Antibody changes at the interface with Lj965 prophage protein

The target is Lj965 prophage protein, possibly a single domain of it. Its binding site spans strands, loops rich in glycine and polar residues, and helices bearing both charged and hydrophobic side chains.

Target sequence: MMLRTNKSIAISGRSMVEDKQVATFNANIYEANASGGSDNINMIITDRDLYDKNKSAVRKDLQDFQAKVWSAQDEVMAENDEKTSES

Starting antibody Fv: VH: QVQLVESGGGVVRPGRSLRLSCAASGFDFFISSMNWVRQAPGKGLEWVAYINLLGNIKYYRDSVKGRFTISRDDSKNTLYLQMNSLRTEDTAVYYCARGHFFTDKDTGQPVQTFVWGLGTTVTVSS VL: DIVMTQSPLSLSVTPGEPASISCRSSQSLLDSNGNNRLDWYLQKPGHSPQLLIYLASKRASGVPDRFSGSGSGTEYTLKISRVEAEDVGVYYCMQHLLARLTFGQGTKLEIK

Predicted structure:
Amino acid sequence: MMLRTNKSIAISGRSMVEDKQVATFNANIYEANASGGSDNINMIITDRDLYDKNKSAVRKDLQDFQAKVWSAQDEVMAENDEKTSES
Amino acid sequence: QVQLVESGGGVVRPGRSLRLSCAASGFDFFISSMNWVRQAPGKGLEWVAYINLLGNIKYYRDSVKGRFTISRDDSKNTLYLQMNSLRTEDTAVYYCARGHFFTDKDTGQPVQTFVWGLGTTVTVSS
Amino acid sequence: DIVMTQSPLSLSVTPGEPASISCRSSQSLLDSNGNNRLDWYLQKPGHSPQLLIYLASKRASGVPDRFSGSGSGTEYTLKISRVEAEDVGVYYCMQHLLARLTFGQGTKLEIK
Repeated sequence: MMLRTNKSIAISGRSMVEDKQVATFNANIYEANASGGSDNINMIITDRDLYDKNKSAVRKDLQDFQAKVWSAQDEVMAENDEKTSES
Repeated sequence: QVQLVESGGGVVRPGRSLRLSCAASGFDFFISSMNWVRQAPGKGLEWVAYINLLGNIKYYRDSVKGRFTISRDDSKNTLYLQMNSLRTEDTAVYYCARGHFFTDKDTGQPVQTFVWGLGTTVTVSS
Repeated sequence: DIVMTQSPLSLSVTPGEPASISCRSSQSLLDSNGNNRLDWYLQKPGHSPQLLIYLASKRASGVPDRFSGSGSGTEYTLKISRVEAEDVGVYYCMQHLLARLTFGQGTKLEIK
């Protein structure tokens, strides 16, 4: 018998214009898929009119969110590399 | 009305290339992750490739890695699969599938469902 | 990859009788929000897959309430309370916890 584990990290973000939410972003990072990068970045438009007026700014926020997801993924990969090299 | 229509299938000999297209309409293509899934005659469903909404993250099943390339053109609302060095085991109906996220009203959580295209047939034979 | 195992692979059912299909995953399908990332599809002959149940237990729009899903973690069940002739086809479970989608082998349902 052995203990089997599965770790995940949830990251959320919001794109804002003058204190109003325009879109939300979500990502899940899983230990089993850490070496493959982020898999589950999603975007939901929550205010269509503001989105239509601010597309490029919202797109930039999405790109910034992706960078944070990559940073979190890299940390999970670094932890795995330390475990693998322990022997 | 959400629609996904694949095209570009055909009959080719091993070693040749085909390019599949998936034309999307009725939704915001640029915020959707996209997939190719295939089904060999009389067989089950088999995932082939994934591309994220930004187009900068791609995953492939091992048996097609290096031969197939997934891509997207958001200005044309079109997903592509470039298939090179085709083998007989690549014979299948190819579906595109859209990963769709929405806010679940009961829980307030983001949830995902998938919408499938009609499929296009690829036959690789001597 | 997350391995999905369906049973049975074939069902022959008298109209009006119940049917049950199980799906097991090689690891938990719970995401960090507590959702079970498991969907059920029906593929009727000559058609693309049609969504029946999402997130293990939620019925898709237009799906009759004789279809129900249950389960959590690594074990999931699709039930049909009264099988009808239109239910003929192949049923698949699919995990989408990871972007690398994986499917059960399929369960072919036929009418006796």

All structures and binding outcomes here are computed predictions, untested by experiment. Numbering is sequential along each chain. Each design is built from and compared with the template, meaning the best design so far.

1. Does light-chain L98I undermine what the template already does well? Result: No, it is predicted to keep pace, and the template stays. In CDR-L3, leucine rests against target N33, whereas isoleucine only grazes N33 and G36. The exact fit against this loop seems to matter little.

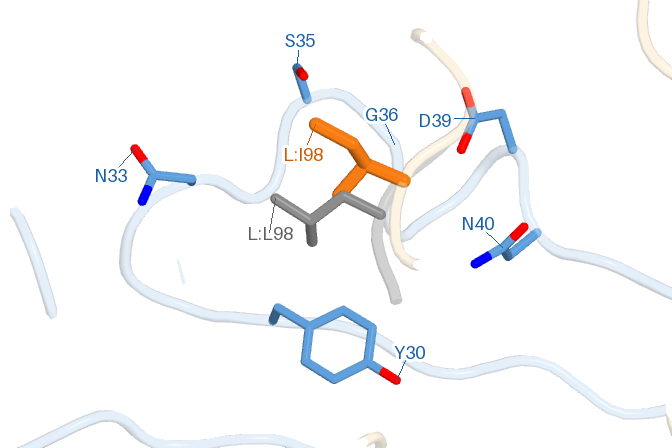
Light-chain L98I near target N33 and G36, with the old side chain gray, the new one orange and target residues blue. These views use one predicted model apiece and draw its polar contacts as dashes; the description keeps to bonds found in a majority of the models.

2. Is binding enhanced by heavy-chain L53H? Result: No, predicted binding is greatly diminished. This CDR-H2 leucine nestles against target I41 and L62, and with histidine the antibody cannot be placed reliably. A polar ring probably suits that hydrophobic patch poorly.

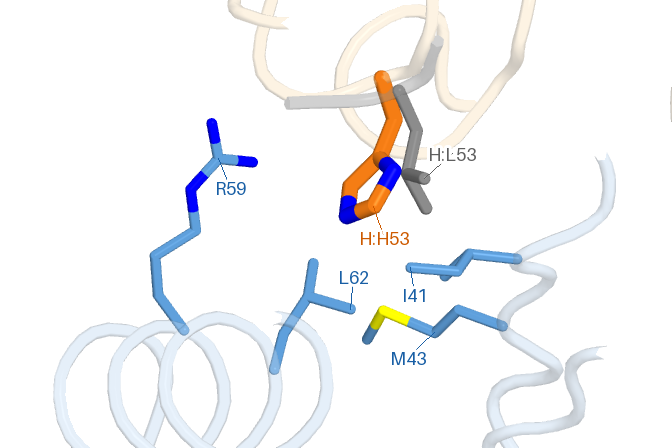
Heavy-chain L53H, laid onto the template's pose, near target I41 and L62.

3. How would you describe the impact of heavy-chain D28L/I57L with light-chain S32Y? Result: Most likely negligible, by prediction. In CDR-H1, L28 trades a salt bridge with target R48 for nonpolar contact. In CDR-H2, position 57 leaves target W70 and brushes D39. In CDR-L1, Y32 replaces a hydrogen bond to target N28 with contact at A10 and a backbone hydrogen bond to Y30. Gains and losses may cancel, and none of the changes is kept.

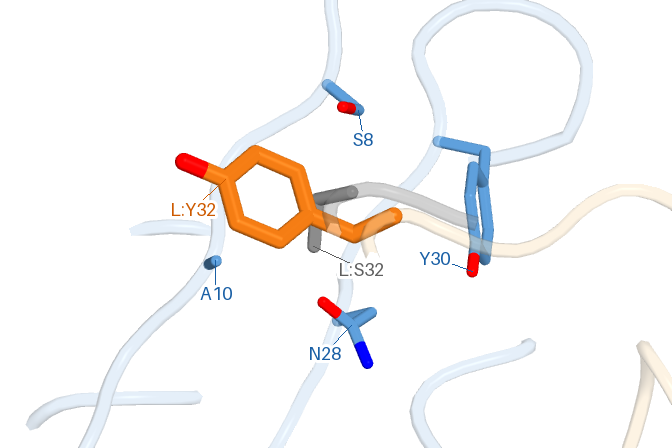
Light-chain S32Y near target A10, N28 and Y30.

4. How would you characterise the effect of heavy-chain Y59Q? Result: Neutral, with modelled binding essentially unaltered. The CDR-H2 tyrosine lies against target G36 and hydrogen-bonds to D39 and the G37 backbone. Glutamine makes no lasting contact, so these interactions appear dispensable, though the template keeps tyrosine.

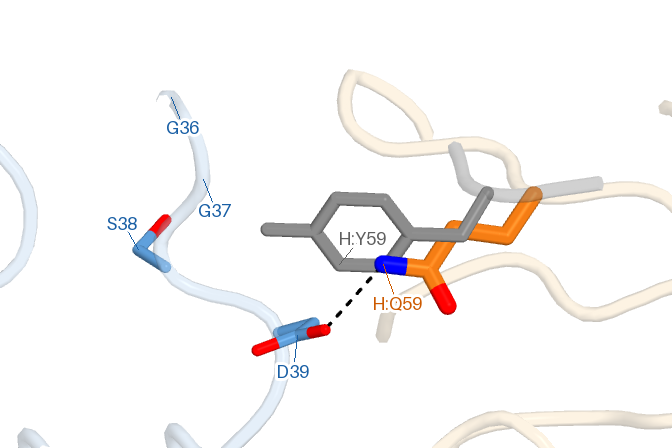
Heavy-chain Y59Q near target G36, G37 and D39.

5. What does heavy-chain Y59R do to the strength of the complex? Result: Nothing notable is predicted. Arginine replaces the tyrosine's contacts with a salt bridge to target D39, which heavy-chain Y50 now also touches. A charge pair on a loop may barely repay the cost of displacing water.

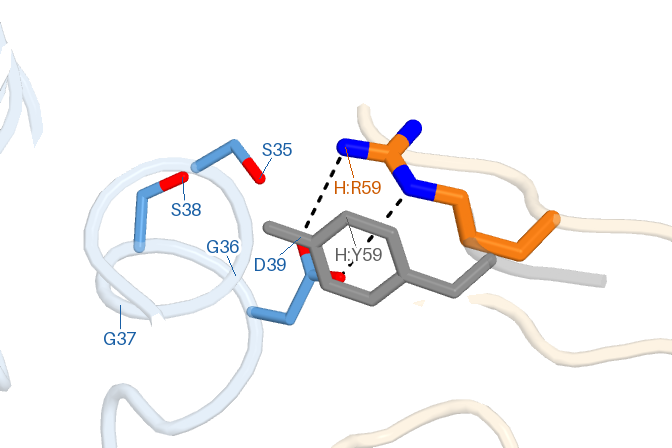
Heavy-chain Y59R near target G36 and D39.

6. Does heavy-chain I57F/Y59L/F101R undermine what the template does well? Result: Yes, severely, according to the prediction. The original residues meet target W70, the loop from G36 to D39 and, from CDR-H3, N42 and I44. No trustworthy arrangement emerges for the new complex, so neither a particular contact nor a single change can be blamed.

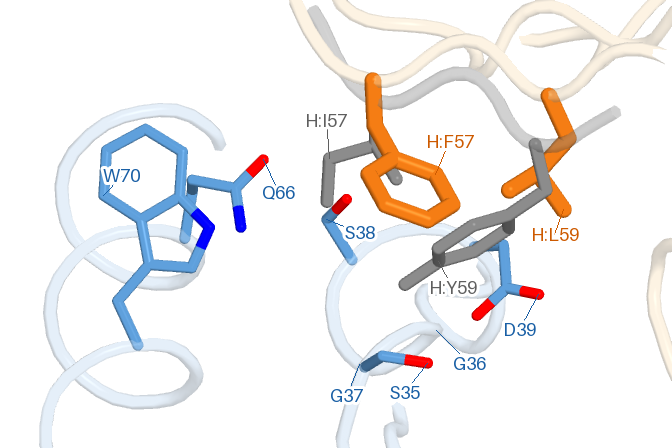
Heavy-chain I57F/Y59L near target G36, D39 and W70.

7. Is binding enhanced by heavy-chain F30D? Result: Yes, predicted binding is enhanced, and this becomes the template. The CDR-H1 phenylalanine leans on target Y51. Aspartate instead forms salt bridges with target K55 and R59, and both it and heavy-chain L53 gain backbone hydrogen bonds to that arginine. A small acid apparently suits this basic patch better than an aromatic ring.

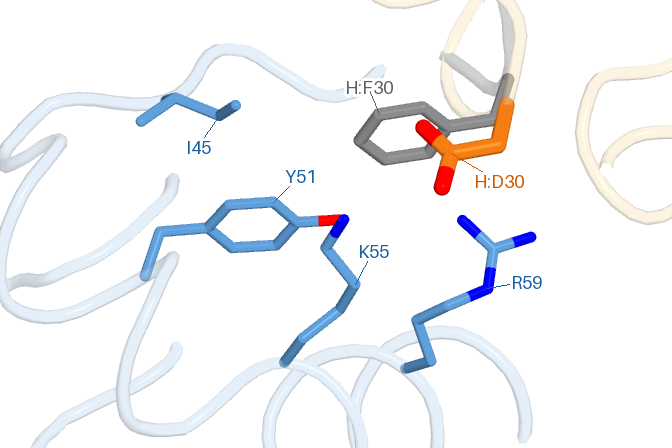
Heavy-chain F30D near target Y51, K55 and R59.

8. How would you describe the impact of heavy-chain L54N? Result: Most likely negative, as modelled. The CDR-H2 leucine lies along a target helix at L62, Q63 and Q66, while asparagine merely skims R59, L62 and Q66. Losing close nonpolar contact is the probable cost.

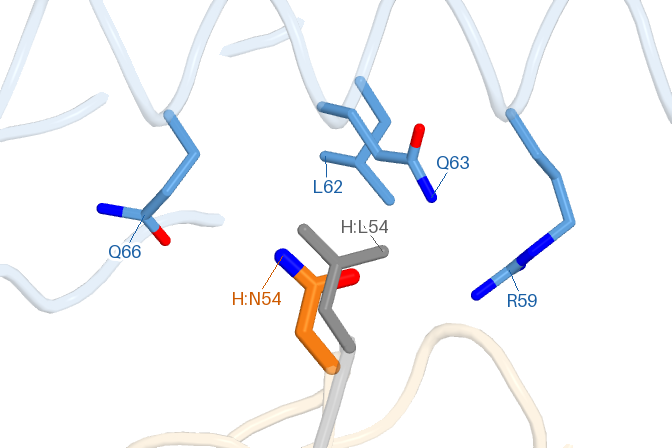
Heavy-chain L54N near target L62, Q63 and Q66.

9. How would you characterise the effect of heavy-chain F101P? Result: Neutral for predicted binding, so proline is not adopted. Phenylalanine covers target N42 and I44, whereas proline touches them and M43 only lightly. Elsewhere, heavy-chain D30 gains a hydrogen bond to target Y51 and light-chain A99 meets target G37, which may compensate.

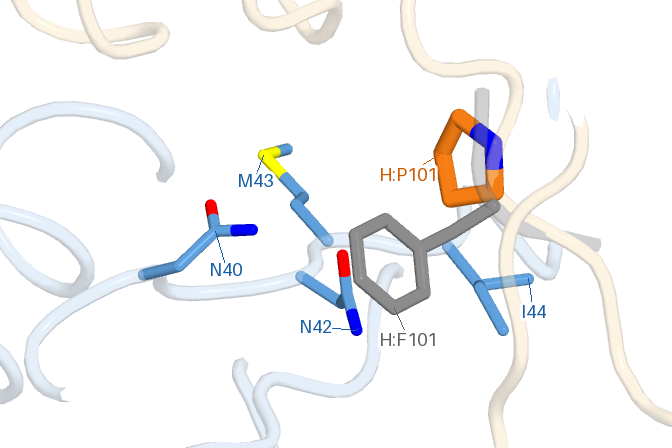
Heavy-chain F101P near target N42, M43 and I44.

10. What does light-chain L98Q do to the strength of the complex? Result: Its computed strength hardly moves. Leucine's contact with target N33 gives way to glancing contacts with S35 and G36. As with isoleucine, a looser fit here seems to cost little.

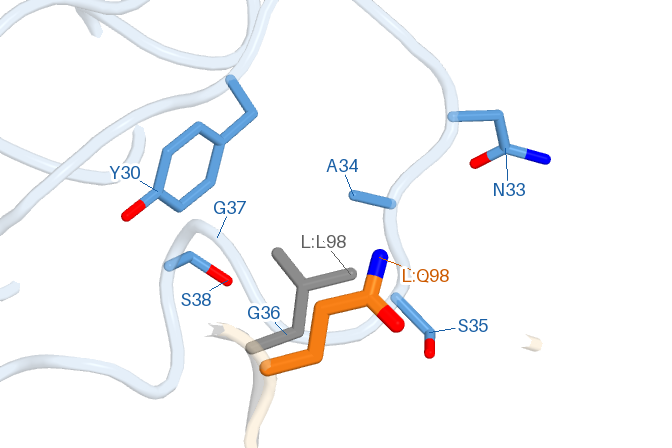
Light-chain L98Q near target N33, S35 and G36.

11. Does light-chain S32P undermine what the template does well? Result: No, it is predicted to build on it, and is carried forward. Serine's hydrogen bond to target N28 goes, but proline settles across target S8, I9, A10, N28 and Y30. Heavy-chain Y50 also gains contact with target N40. The compact ring probably fits these strands closely and may stiffen CDR-L1.

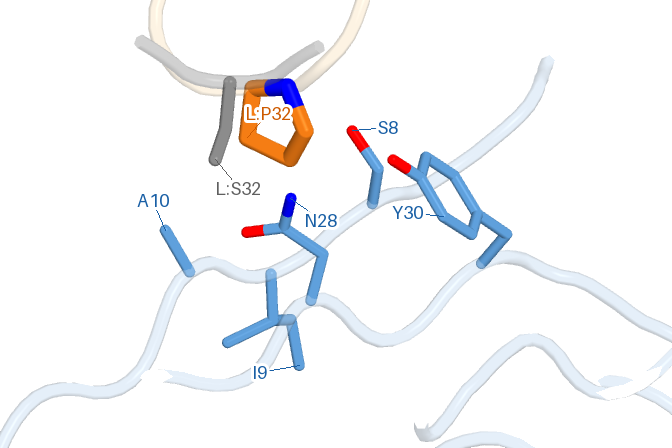
Light-chain S32P near target S8, I9, A10, N28 and Y30.

12. Is binding enhanced by heavy-chain S33W? Result: No, modelled binding is diminished. The CDR-H1 serine scarcely reaches target N40, while tryptophan presses against it and hydrogen-bonds to N42. Heavy-chain Y50 and Y59 gain contacts with target D39, but heavy-chain P110 loses target N26. The bulky ring may shift the antibody at a cost the new contacts cannot offset.

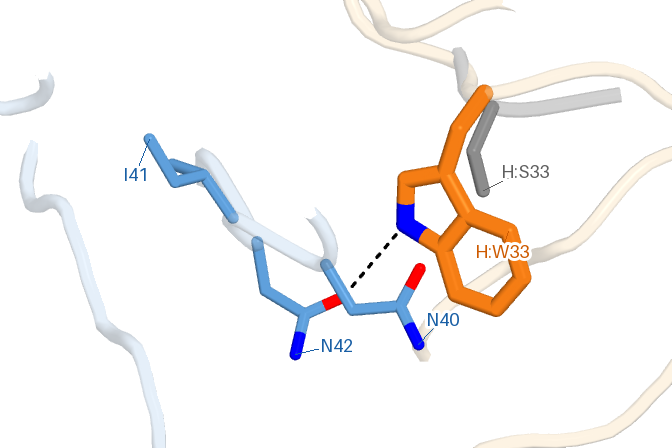
Heavy-chain S33W near target N40, I41 and N42.

13. How would you describe the impact of light-chain N33W? Result: It is expected to be negligible. The CDR-L1 asparagine grazes target A10 and N28, whereas tryptophan rests on A10 and hydrogen-bonds to N28. Heavy-chain Y50 loses its contact with target N40, possibly cancelling the gain.

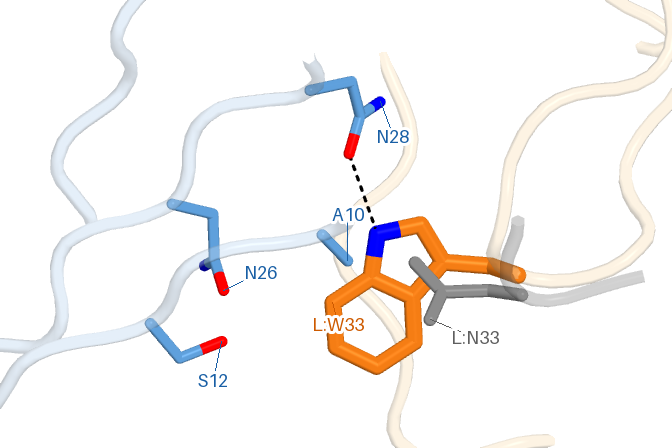
Light-chain N33W near target A10 and N28.

14. How would you characterise the effect of heavy-chain S33N/I57V/F101A? Result: Favourable, since predicted binding improves, and all three changes enter the template. Where serine hardly touches target N40, asparagine hydrogen-bonds to N40, N42 and the I41 backbone. Position 57 shifts from target W70 to D39, and alanine at 101 keeps target N42 but gives up I44. Heavy-chain framework residue D74 gains a salt bridge with target R59. The asparagine's bonds are a plausible cause, but no design isolates them.

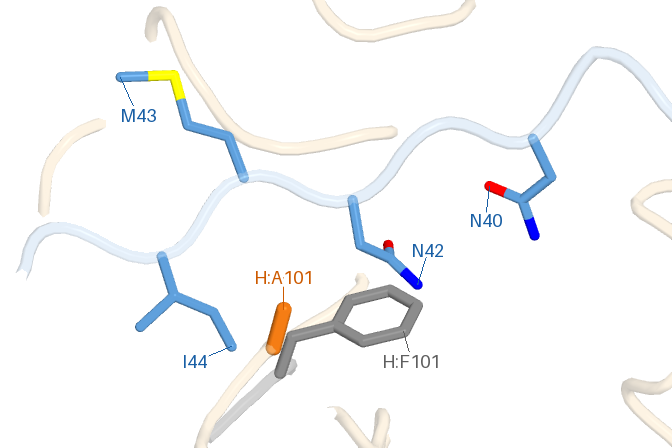
Heavy-chain F101A near target N42 and I44.

15. What does light-chain L97E do to the strength of the complex? Result: Nothing notable, by prediction. Like the CDR-L3 leucine, glutamate lies against target Y30, and it adds a hydrogen bond there. The cost of partly burying a charge may absorb that benefit.

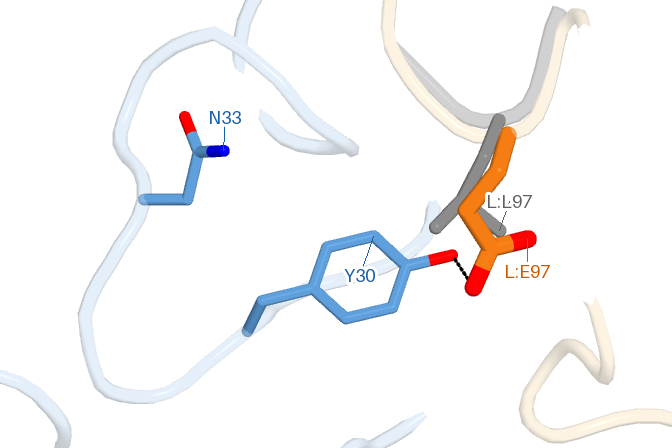
Light-chain L97E near target Y30 and N33.

16. Does heavy-chain P110R undermine what the template does well? Result: No, its modelled binding keeps pace. The CDR-H3 proline contacts target N26. Arginine retains that contact, reaches I44 and hydrogen-bonds to T24 and the N42 backbone. Meanwhile, heavy-chain Q112 replaces heavy-chain N33 as a hydrogen-bond partner of target N42. The contacts do not clearly explain the lack of gain.

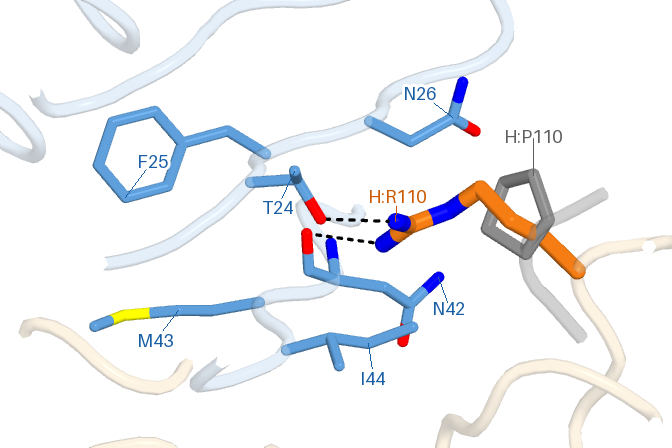
Heavy-chain P110R near target T24, N26, N42 and I44.

17. Is binding enhanced by heavy-chain Y59S? Result: No, it is predicted to be essentially unaltered. Tyrosine's contacts with target G36 and D39 vanish, serine finds no stable partner, and heavy-chain Y50 loses a hydrogen bond to target N40. Together with glutamine and arginine, this suggests a permissive position.

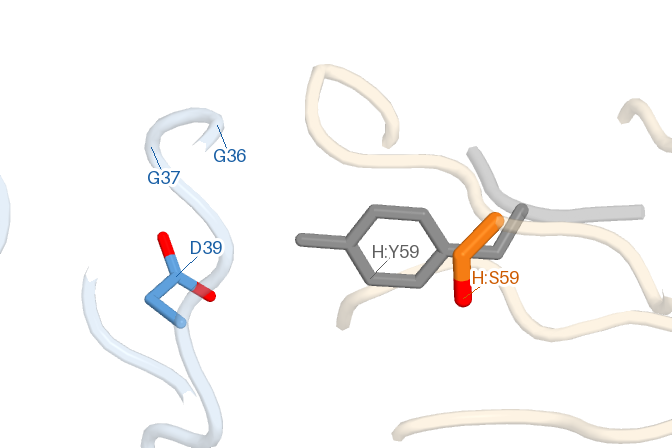
Heavy-chain Y59S near target G36, G37 and D39.

18. How would you describe the impact of heavy-chain L53I/F102D with light-chain P32G? Result: Most likely negative, by prediction, so the template stays. Heavy-chain I53 keeps target L62 but loses I41 and the backbone bond to R59. In CDR-H3, D102 exchanges a faint contact with target I44 for a backbone hydrogen bond to N26. Light-chain G32 replaces proline's broad contact with just a backbone bond to target N28. Heavy-chain P110 and light-chain L98 also part from target N26 and N33, respectively. Lost packing probably matters, though the blame cannot be divided among the changes.

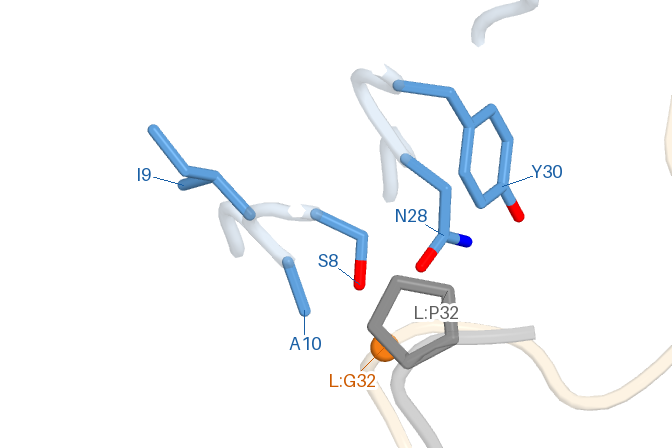
Light-chain P32G near target A10, N28 and Y30.

The best overall is design 14, which carries heavy-chain F30D/S33N/I57V/F101A and light-chain S32P. It is predicted to bind far better than the start, with a confidently modelled interface.

Final sequence: VH: QVQLVESGGGVVRPGRSLRLSCAASGFDFDISNMNWVRQAPGKGLEWVAYINLLGNVKYYRDSVKGRFTISRDDSKNTLYLQMNSLRTEDTAVYYCARGHAFTDKDTGQPVQTFVWGLGTTVTVSS VL: DIVMTQSPLSLSVTPGEPASISCRSSQSLLDPNGNNRLDWYLQKPGHSPQLLIYLASKRASGVPDRFSGSGSGTEYTLKISRVEAEDVGVYYCMQHLLARLTFGQGTKLEIK

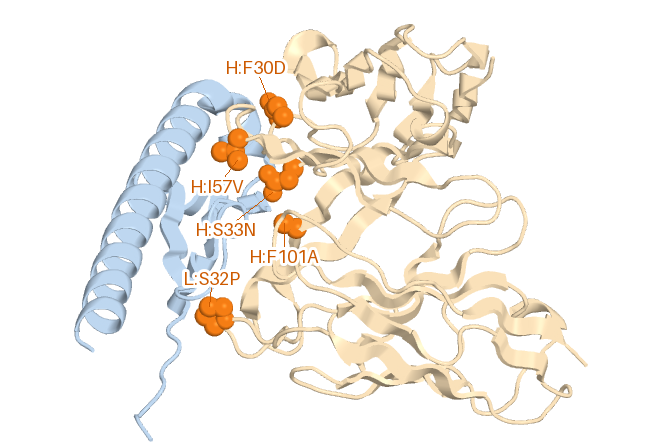
The final complex, with the target pale blue, the antibody pale orange and side chains that differ from the start as orange spheres.

On the target's helical side, the predictions favour leucines at heavy-chain 53 and 54, around target I41, L62 and Q66. They also favour aspartate at heavy-chain 30, near target R59, although in the final complex it keeps only its backbone bond and heavy-chain D74 supplies the salt bridge. Nearby, heavy-chain D28 pairs with target R48, and heavy-chain I31, never varied, covers target M43 and I45.

Along the strands, the predictions favour compact side chains: proline at light-chain 32, and asparagine at heavy-chain 33 facing target N40 and N42, the latter in combination with heavy-chain V57 and A101. Heavy-chain 59 and 110 and light-chain 33, 97 and 98 accept the single changes tried without clear benefit. The predictions argue against polar replacements for heavy-chain L53 and L54, tryptophan at heavy-chain 33, the heavy-chain combination I57F/Y59L/F101R, and heavy-chain L53I/F102D joined with light-chain P32G.